Interviewer: The starting design is a nanobody against a DUF2591 domain-containing protein from an unclassified Stenotrophomonas.

The target reads: MNATHHLVNDRQALEEKARRAVWETGDWLTAAQIIALAEMSDYPLRVQPDVWKKKGIIFAIQRGGAEYFPGYGLDHADGFRPTLAMSRVTRILAPHRDCWGMALWFGTGNRLLDGLCPQDLLELEPNNVIAAALALAKP

The nanobody reads: QLQLVESGGGLVQAGGSMRLSCAASGSIDRDLIGWHRQAPGKQRELVAAILLRWTAYDDSVKGRFTISRDNTKNTVYLQMNSLKVEDTAVYYCARLNPETVVFDYWGQGTQVTVSS

Folding the sequences together gives this model.
Amino acid sequence: MNATHHLVNDRQALEEKARRAVWETGDWLTAAQIIALAEMSDYPLRVQPDVWKKKGIIFAIQRGGAEYFPGYGLDHADGFRPTLAMSRVTRILAPHRDCWGMALWFGTGNRLLDGLCPQDLLELEPNNVIAAALALAKP
Amino acid sequence: QLQLVESGGGLVQAGGSMRLSCAASGSIDRDLIGWHRQAPGKQRELVAAILLRWTAYDDSVKGRFTISRDNTKNTVYLQMNSLKVEDTAVYYCARLNPETVVFDYWGQGTQVTVSS
Repeated sequence: MNATHHLVNDRQALEEKARRAVWETGDWLTAAQIIALAEMSDYPLRVQPDVWKKKGIIFAIQRGGAEYFPGYGLDHADGFRPTLAMSRVTRILAPHRDCWGMALWFGTGNRLLDGLCPQDLLELEPNNVIAAALALAKP
Repeated sequence: QLQLVESGGGLVQAGGSMRLSCAASGSIDRDLIGWHRQAPGKQRELVAAILLRWTAYDDSVKGRFTISRDNTKNTVYLQMNSLKVEDTAVYYCARLNPETVVFDYWGQGTQVTVSS
């Protein structure tokens, strides 16, 4: 049998497994869910999440015919708005990765972060996450 | 079709505690679930909501009510402490429809009566 064919199938299966893991471990939210949570807070949203995506301050993935935003990039104390660090990293990565590529980067262990996932450090160590993103963008 | 069933209501004295359960017929792990209440002659109001690890509360219940979930049992709970007579209502759980932004799959409700 063709060895190249087996390698392509193995890579596709690994990517599908990685996407499922990212989906299952992330805090993925629809625009409607974000708005509903913010409306019960002291800081209701003034700008719809779709506008954030158009401005490049956060990304969203497509799954099952719906669009989902990464909850780990939202500031719970500031009406679920994107954090500054999320905005910075999104703009650094967008020229190099599509939306699922960004989701996989955030959800995968990163050597520059001692094997921890960027999504887990974005709030606590935002400058280290930004630096890891900048390292990926270098030619 | 998803079904939500409330239980745990009853009669309790003011200052007392009670826990309501909302059992789902299937997975609600990624759904926003709201506890609502309707007192006689009043409109139904959302009092608490849970989505993943995030929670939100109406000001009238903040600090007294706690919403939680157990995904292994497909169940959402509402722990109600320091109950007041004005908490008397039929309590309902429902899911926020992600496309229409309207709560659906309403259960039959469970009566909570707080006596002075």

Numbering each chain sequentially, without an antibody scheme, how does the binder sit?

Designer: Its CDR2 loop covers target Asp27, Leu29, Leu37 and Phe80. CDR1 meets target Trp23 and Gln33, CDR3 rests on target Ala32, and the framework reaches target Met40. These structures and all effects on binding are a model's predictions, presumably sensible but never measured.

Interviewer: The first step changes binder Leu32, which lies against target Leu37, to Phe. What happens?

Designer: Predicted binding stays about the same, so the start remains the parent sequence, the one each step builds on and is compared with. The ring also reaches target Ala36, without evident benefit.

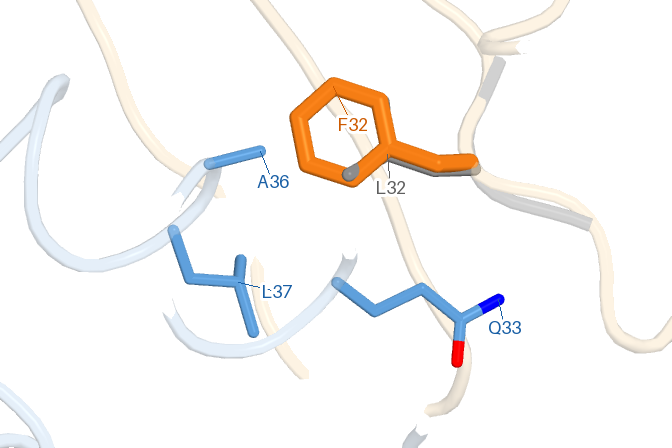
Binder Leu32 to Phe, with the old side chain gray, the new one orange, and target Gln33, Ala36 and Leu37 blue. Each close-up shows one of several predicted models, with close polar atoms joined by dashes; the text follows the consensus of the predictions, so the two can differ.

Interviewer: Binder Asp31 only grazes target Gln33. What about Asp31 to Glu?

Designer: The prediction is level, and Asp stays. Glu finds no lasting partner, and although binder Arg53 settles against target Asp27, that brings no clear gain.

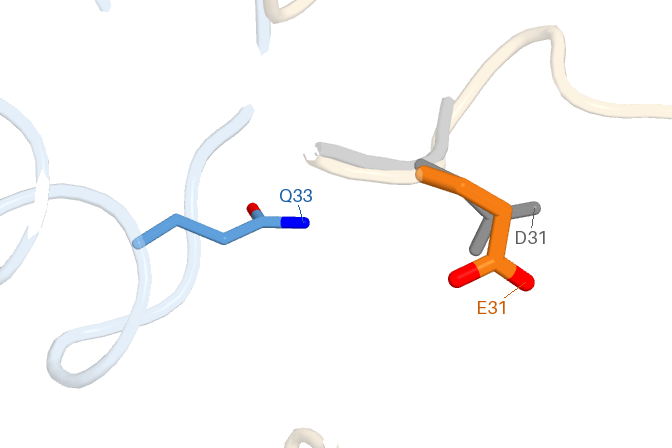
Binder Asp31 to Glu, beside target Gln33.

Interviewer: And Tyr57 to Trp, where the binder just brushes target Met40?

Designer: It performs much like the parent sequence in silico and is not kept. The model cannot place this variant reliably, so its contacts are unknown.

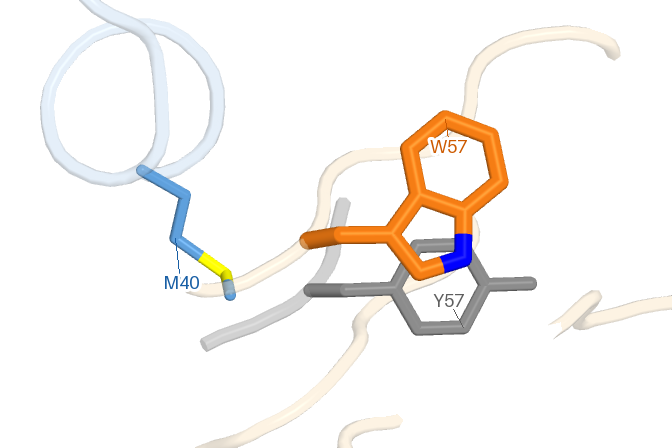
Binder Tyr57 to Trp, near target Met40.

Interviewer: Binder Trp54 touches target Asp27, Leu29, Leu37, Gly71 and Phe80, and both touches and hydrogen-bonds to His76. How does Trp54 to Phe fare?

Designer: It comes out ahead in the prediction and joins the parent sequence. Phe retains target Asp27, Leu29, Gly71 and Phe80 without that hydrogen bond, while binder Arg53 gains close contact with target Asp27. The smaller ring may fit this largely nonpolar patch more comfortably.

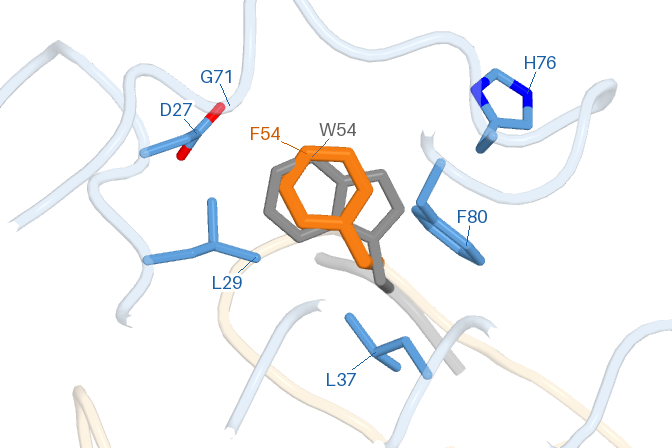
Binder Trp54 to Phe, among target Asp27, Leu29, Leu37, Gly71, His76 and Phe80.

Interviewer: In CDR3, binder Pro98 skims target Ala32. What does Pro98 to Gln do?

Designer: The modelled interaction hardly shifts, so Pro stays. Gln makes only glancing contact with target Thr30, Ala32 and Gln33, probably too little to matter.

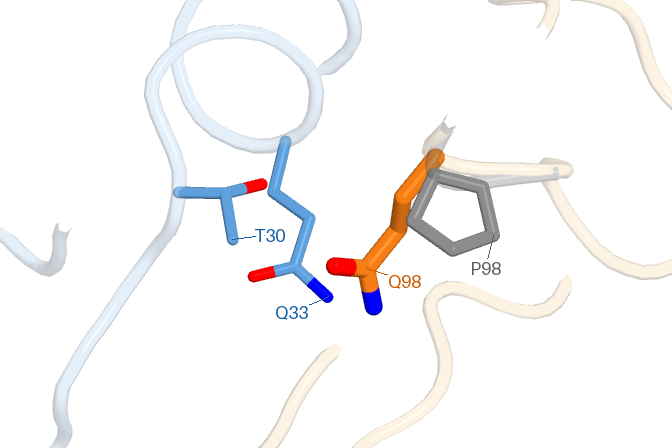
Binder Pro98 to Gln, with target Thr30 and Gln33.

Interviewer: And Pro98 to His, from that same light contact with target Ala32?

Designer: Another tie in the prediction, and it is set aside. His leans on target Thr30, but that alone seems to add little.

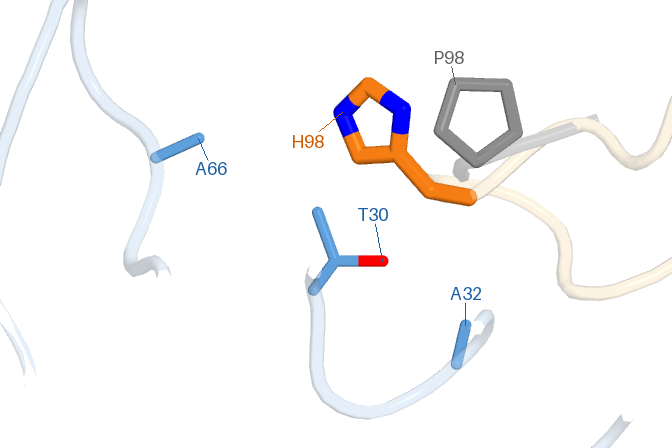
Binder Pro98 to His, with target Thr30, Ala32 and Ala66.

Interviewer: Binder Arg30 lies against target Trp23 and hydrogen-bonds to its backbone, while its own backbone bonds to target Gln33. What follows from Arg30 to Pro?

Designer: Predicted binding is far weaker, and no dependable pose emerges. Pro lacks both the long side chain and a backbone NH, and it restricts the loop, any of which could contribute.

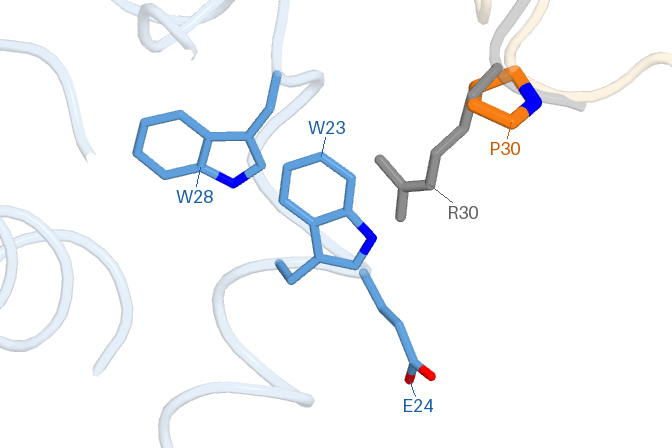
Binder Arg30 to Pro, near target Trp23, Glu24 and Trp28.

Interviewer: Arg30 to Phe puts a ring where the binder meets target Trp23. How does that compare?

Designer: It falls far behind in the prediction. Its placement is uncertain, but Phe cannot supply the side-chain hydrogen bond to target Trp23, which may be part of the cost.

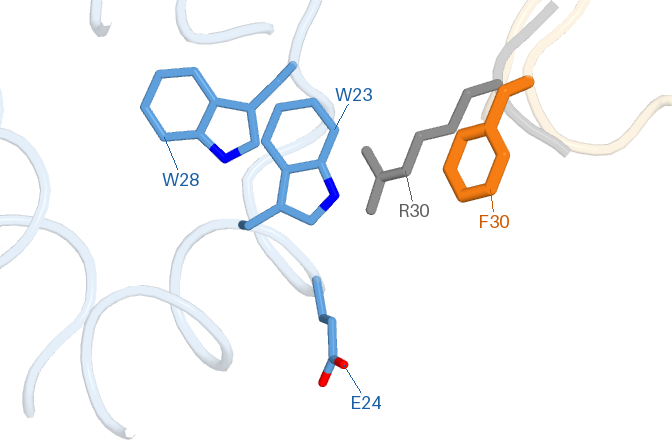
Binder Arg30 to Phe, near target Trp23, Glu24 and Trp28.

Interviewer: What about binder Arg30 to Tyr, at those same contacts with target Trp23 and Gln33?

Designer: It underperforms in silico, though less severely. Tyr preserves the packing on target Trp23 and the backbone bond to Gln33, but loses the bond to the Trp23 backbone. Packing apparently replaces only part of what Arg offers.

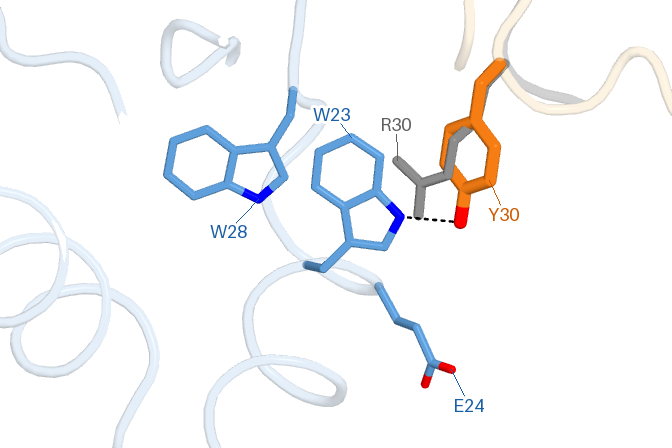
Binder Arg30 to Tyr, near target Trp23, Glu24 and Trp28.

Interviewer: Binder Leu52 rests on target Asp27. What happens with Leu52 to Val?

Designer: The variant is less likely to bind, by the model, so Leu stays. Shorter Val might not reach target Asp27, but there is no trustworthy pose to confirm that.

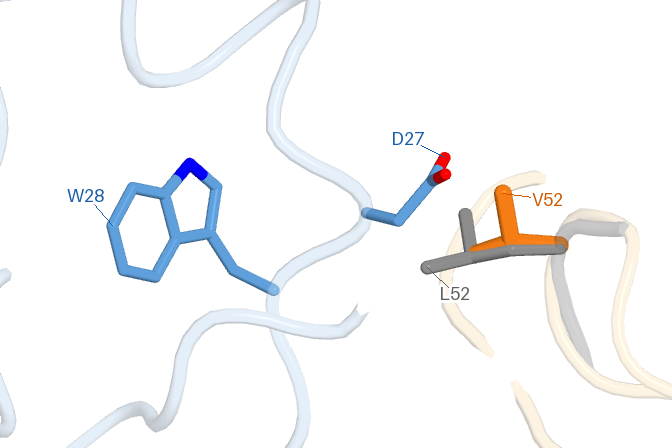
Binder Leu52 to Val, beside target Asp27 and Trp28.

Interviewer: Binder Phe54 sits against target Asp27, Leu29, Gly71 and Phe80. What of Phe54 to Asp?

Designer: The modelled interaction gets weaker. Asp touches and hydrogen-bonds to target His76, and binder Ala56 reaches target Phe80, but the ring's packing is gone and a negative charge now sits near target Asp27. Both probably count against it.

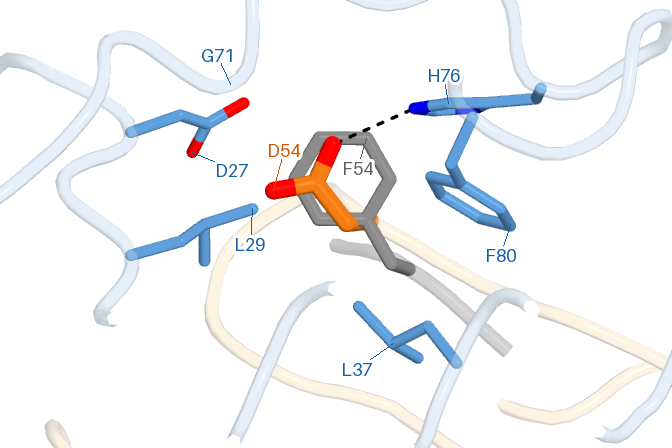
Binder Phe54 to Asp, among target Asp27, Leu29, Leu37, Gly71, His76 and Phe80.

Interviewer: Binder Val101 contacts target Ala32. How does Val101 to Trp do?

Designer: It comes out behind in the prediction, and Val stays. Trp spreads across target Ala31, Ala32 and Ile35, and binder Phe54 picks up target Leu37, so the contacts do not explain the loss.

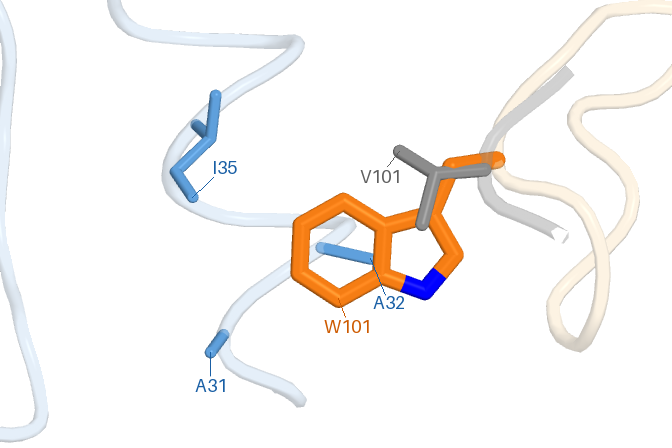
Binder Val101 to Trp, with target Ala31, Ala32 and Ile35.

Interviewer: And Asp31 to Ser, at the binder's faint contact with target Gln33?

Designer: Predicted binding is essentially unchanged, and Asp remains. Like Glu, Ser has no stable contact with the target, suggesting this side chain contributes little.

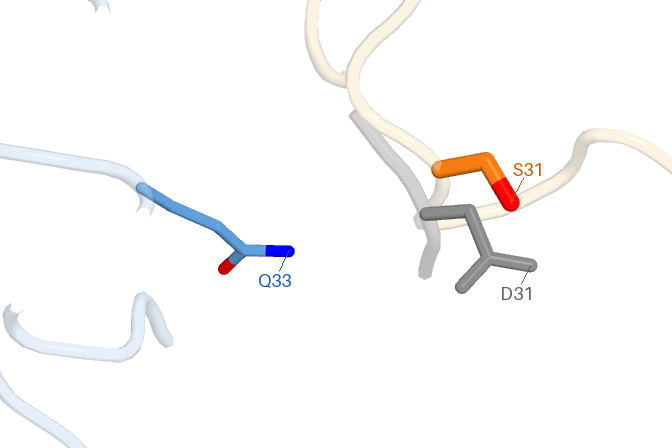
Binder Asp31 to Ser, beside target Gln33.

Interviewer: What does binder Tyr57 to Phe do at the fringe of target Met40?

Designer: It draws level in silico and is not carried forward. Phe still only brushes target Met40, while binder Ala56 gains contact with target Leu37. The hydroxyl seems dispensable.

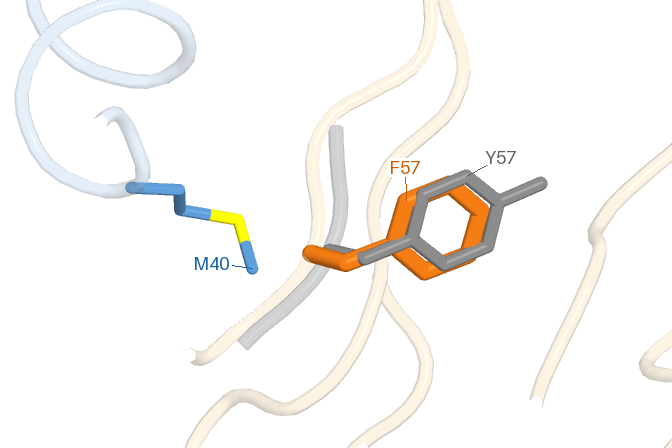
Binder Tyr57 to Phe, near target Met40.

Interviewer: Binder Arg30 still holds target Trp23 and Gln33. What about Arg30 to Val?

Designer: By the model, that is much less likely to bind, so Arg stays. The pose is unresolved, but a short, nonpolar side chain presumably cannot reproduce Arg's reach or hydrogen bonding.

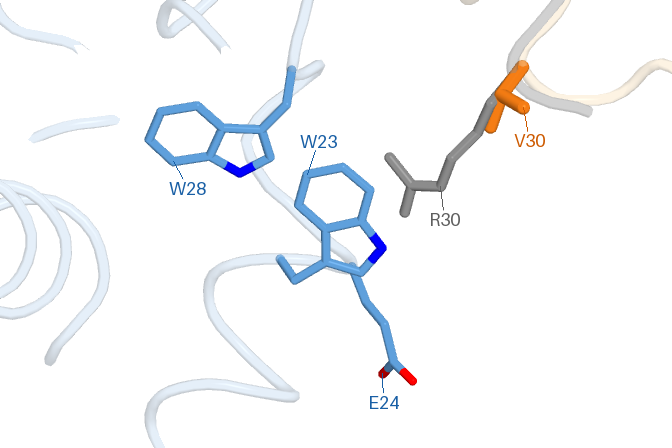
Binder Arg30 to Val, near target Trp23, Glu24 and Trp28.

Interviewer: Binder Arg53 presses against target Asp27 and forms a salt bridge with it. How does Arg53 to Gln compare?

Designer: Predicted binding is weaker, and Arg is retained. Gln still touches target Asp27 and hydrogen-bonds to it, so the missing positive charge is the likely cause.

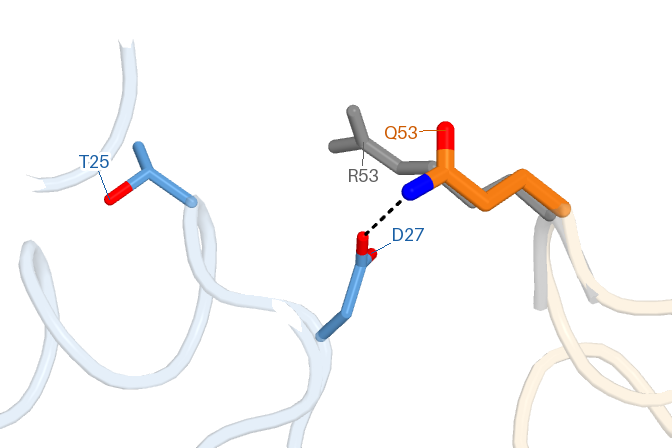
Binder Arg53 to Gln, with target Thr25 and Asp27.

Interviewer: Binder Pro98 still scarcely meets target Ala32. What happens with Pro98 to Asp?

Designer: It outperforms the parent sequence in silico and is carried forward alongside Phe54. Asp sits against target Thr30 and hydrogen-bonds to it. Neither Gln nor His makes that bond, so it plausibly explains the gain.

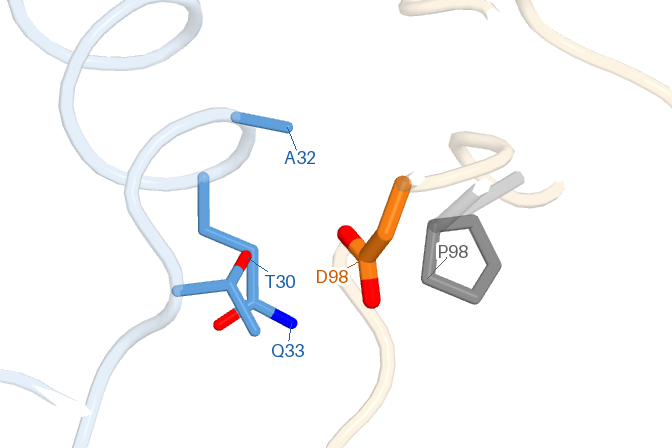
Binder Pro98 to Asp, with target Thr30, Ala32 and Gln33.

Interviewer: In this parent sequence, binder Leu51 touches target Leu29 and Gln33. What does Leu51 to Val do?

Designer: The modelled interaction gets much stronger, and the change is kept. Val holds those contacts and adds target Leu37, while binder Phe54 gives up some contact with target His76. A compact, branched side chain may let the surfaces seat better, though the contacts hardly explain so large a gain.

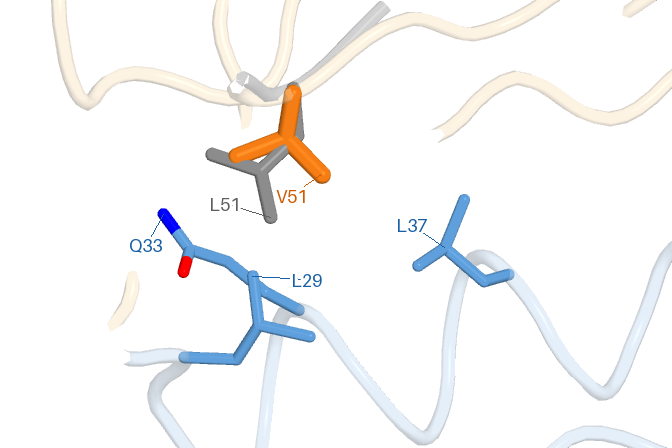
Binder Leu51 to Val, with target Leu29, Gln33 and Leu37.

Interviewer: Which variant ranks highest overall?

Designer: The one combining Trp54 to Phe, Pro98 to Asp and Leu51 to Val. Its predicted binding is far stronger than the start's, and its interface is modelled with confidence.

Its sequence is: QLQLVESGGGLVQAGGSMRLSCAASGSIDRDLIGWHRQAPGKQRELVAAIVLRFTAYDDSVKGRFTISRDNTKNTVYLQMNSLKVEDTAVYYCARLNDETVVFDYWGQGTQVTVSS

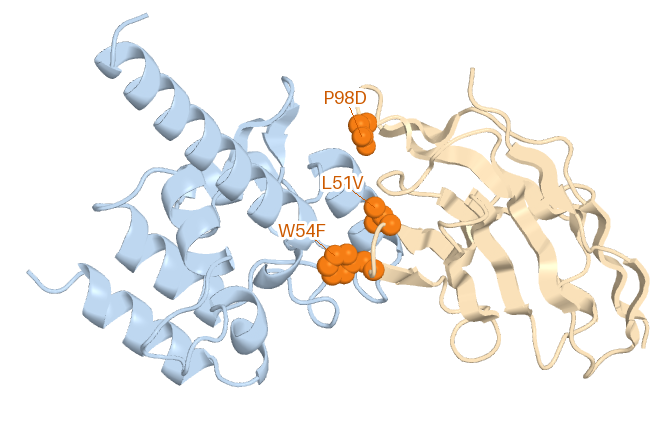
The whole final complex, with the target pale blue, the binder pale orange, and the changed binder side chains Val51, Phe54 and Asp98 as orange spheres.

Interviewer: What does this target want from a binder?

Designer: The predictions favor moderately sized nonpolar groups over target Leu29 and Leu37: Val at binder position 51, and Phe at 54, which also reaches target Gly71 and Phe80. Around them they favor specific polar partners, with binder Arg30 bonding to the backbone of target Trp23, binder Arg53 pairing with target Asp27, and binder Asp98 bonding to target Thr30. Binder Leu52 and Val101 are each preferred to the one alternative tried, while positions 31, 32 and 57 tolerate the changes made there.

On the binder, the predictions argue against replacing Arg30, neutralizing Arg53, shortening Leu52 to Val, or placing an acid at 54 beside target Asp27. They also discourage bulk for its own sake, since Trp at 54 or 101 touches more of the target yet ranks below Phe and Val respectively.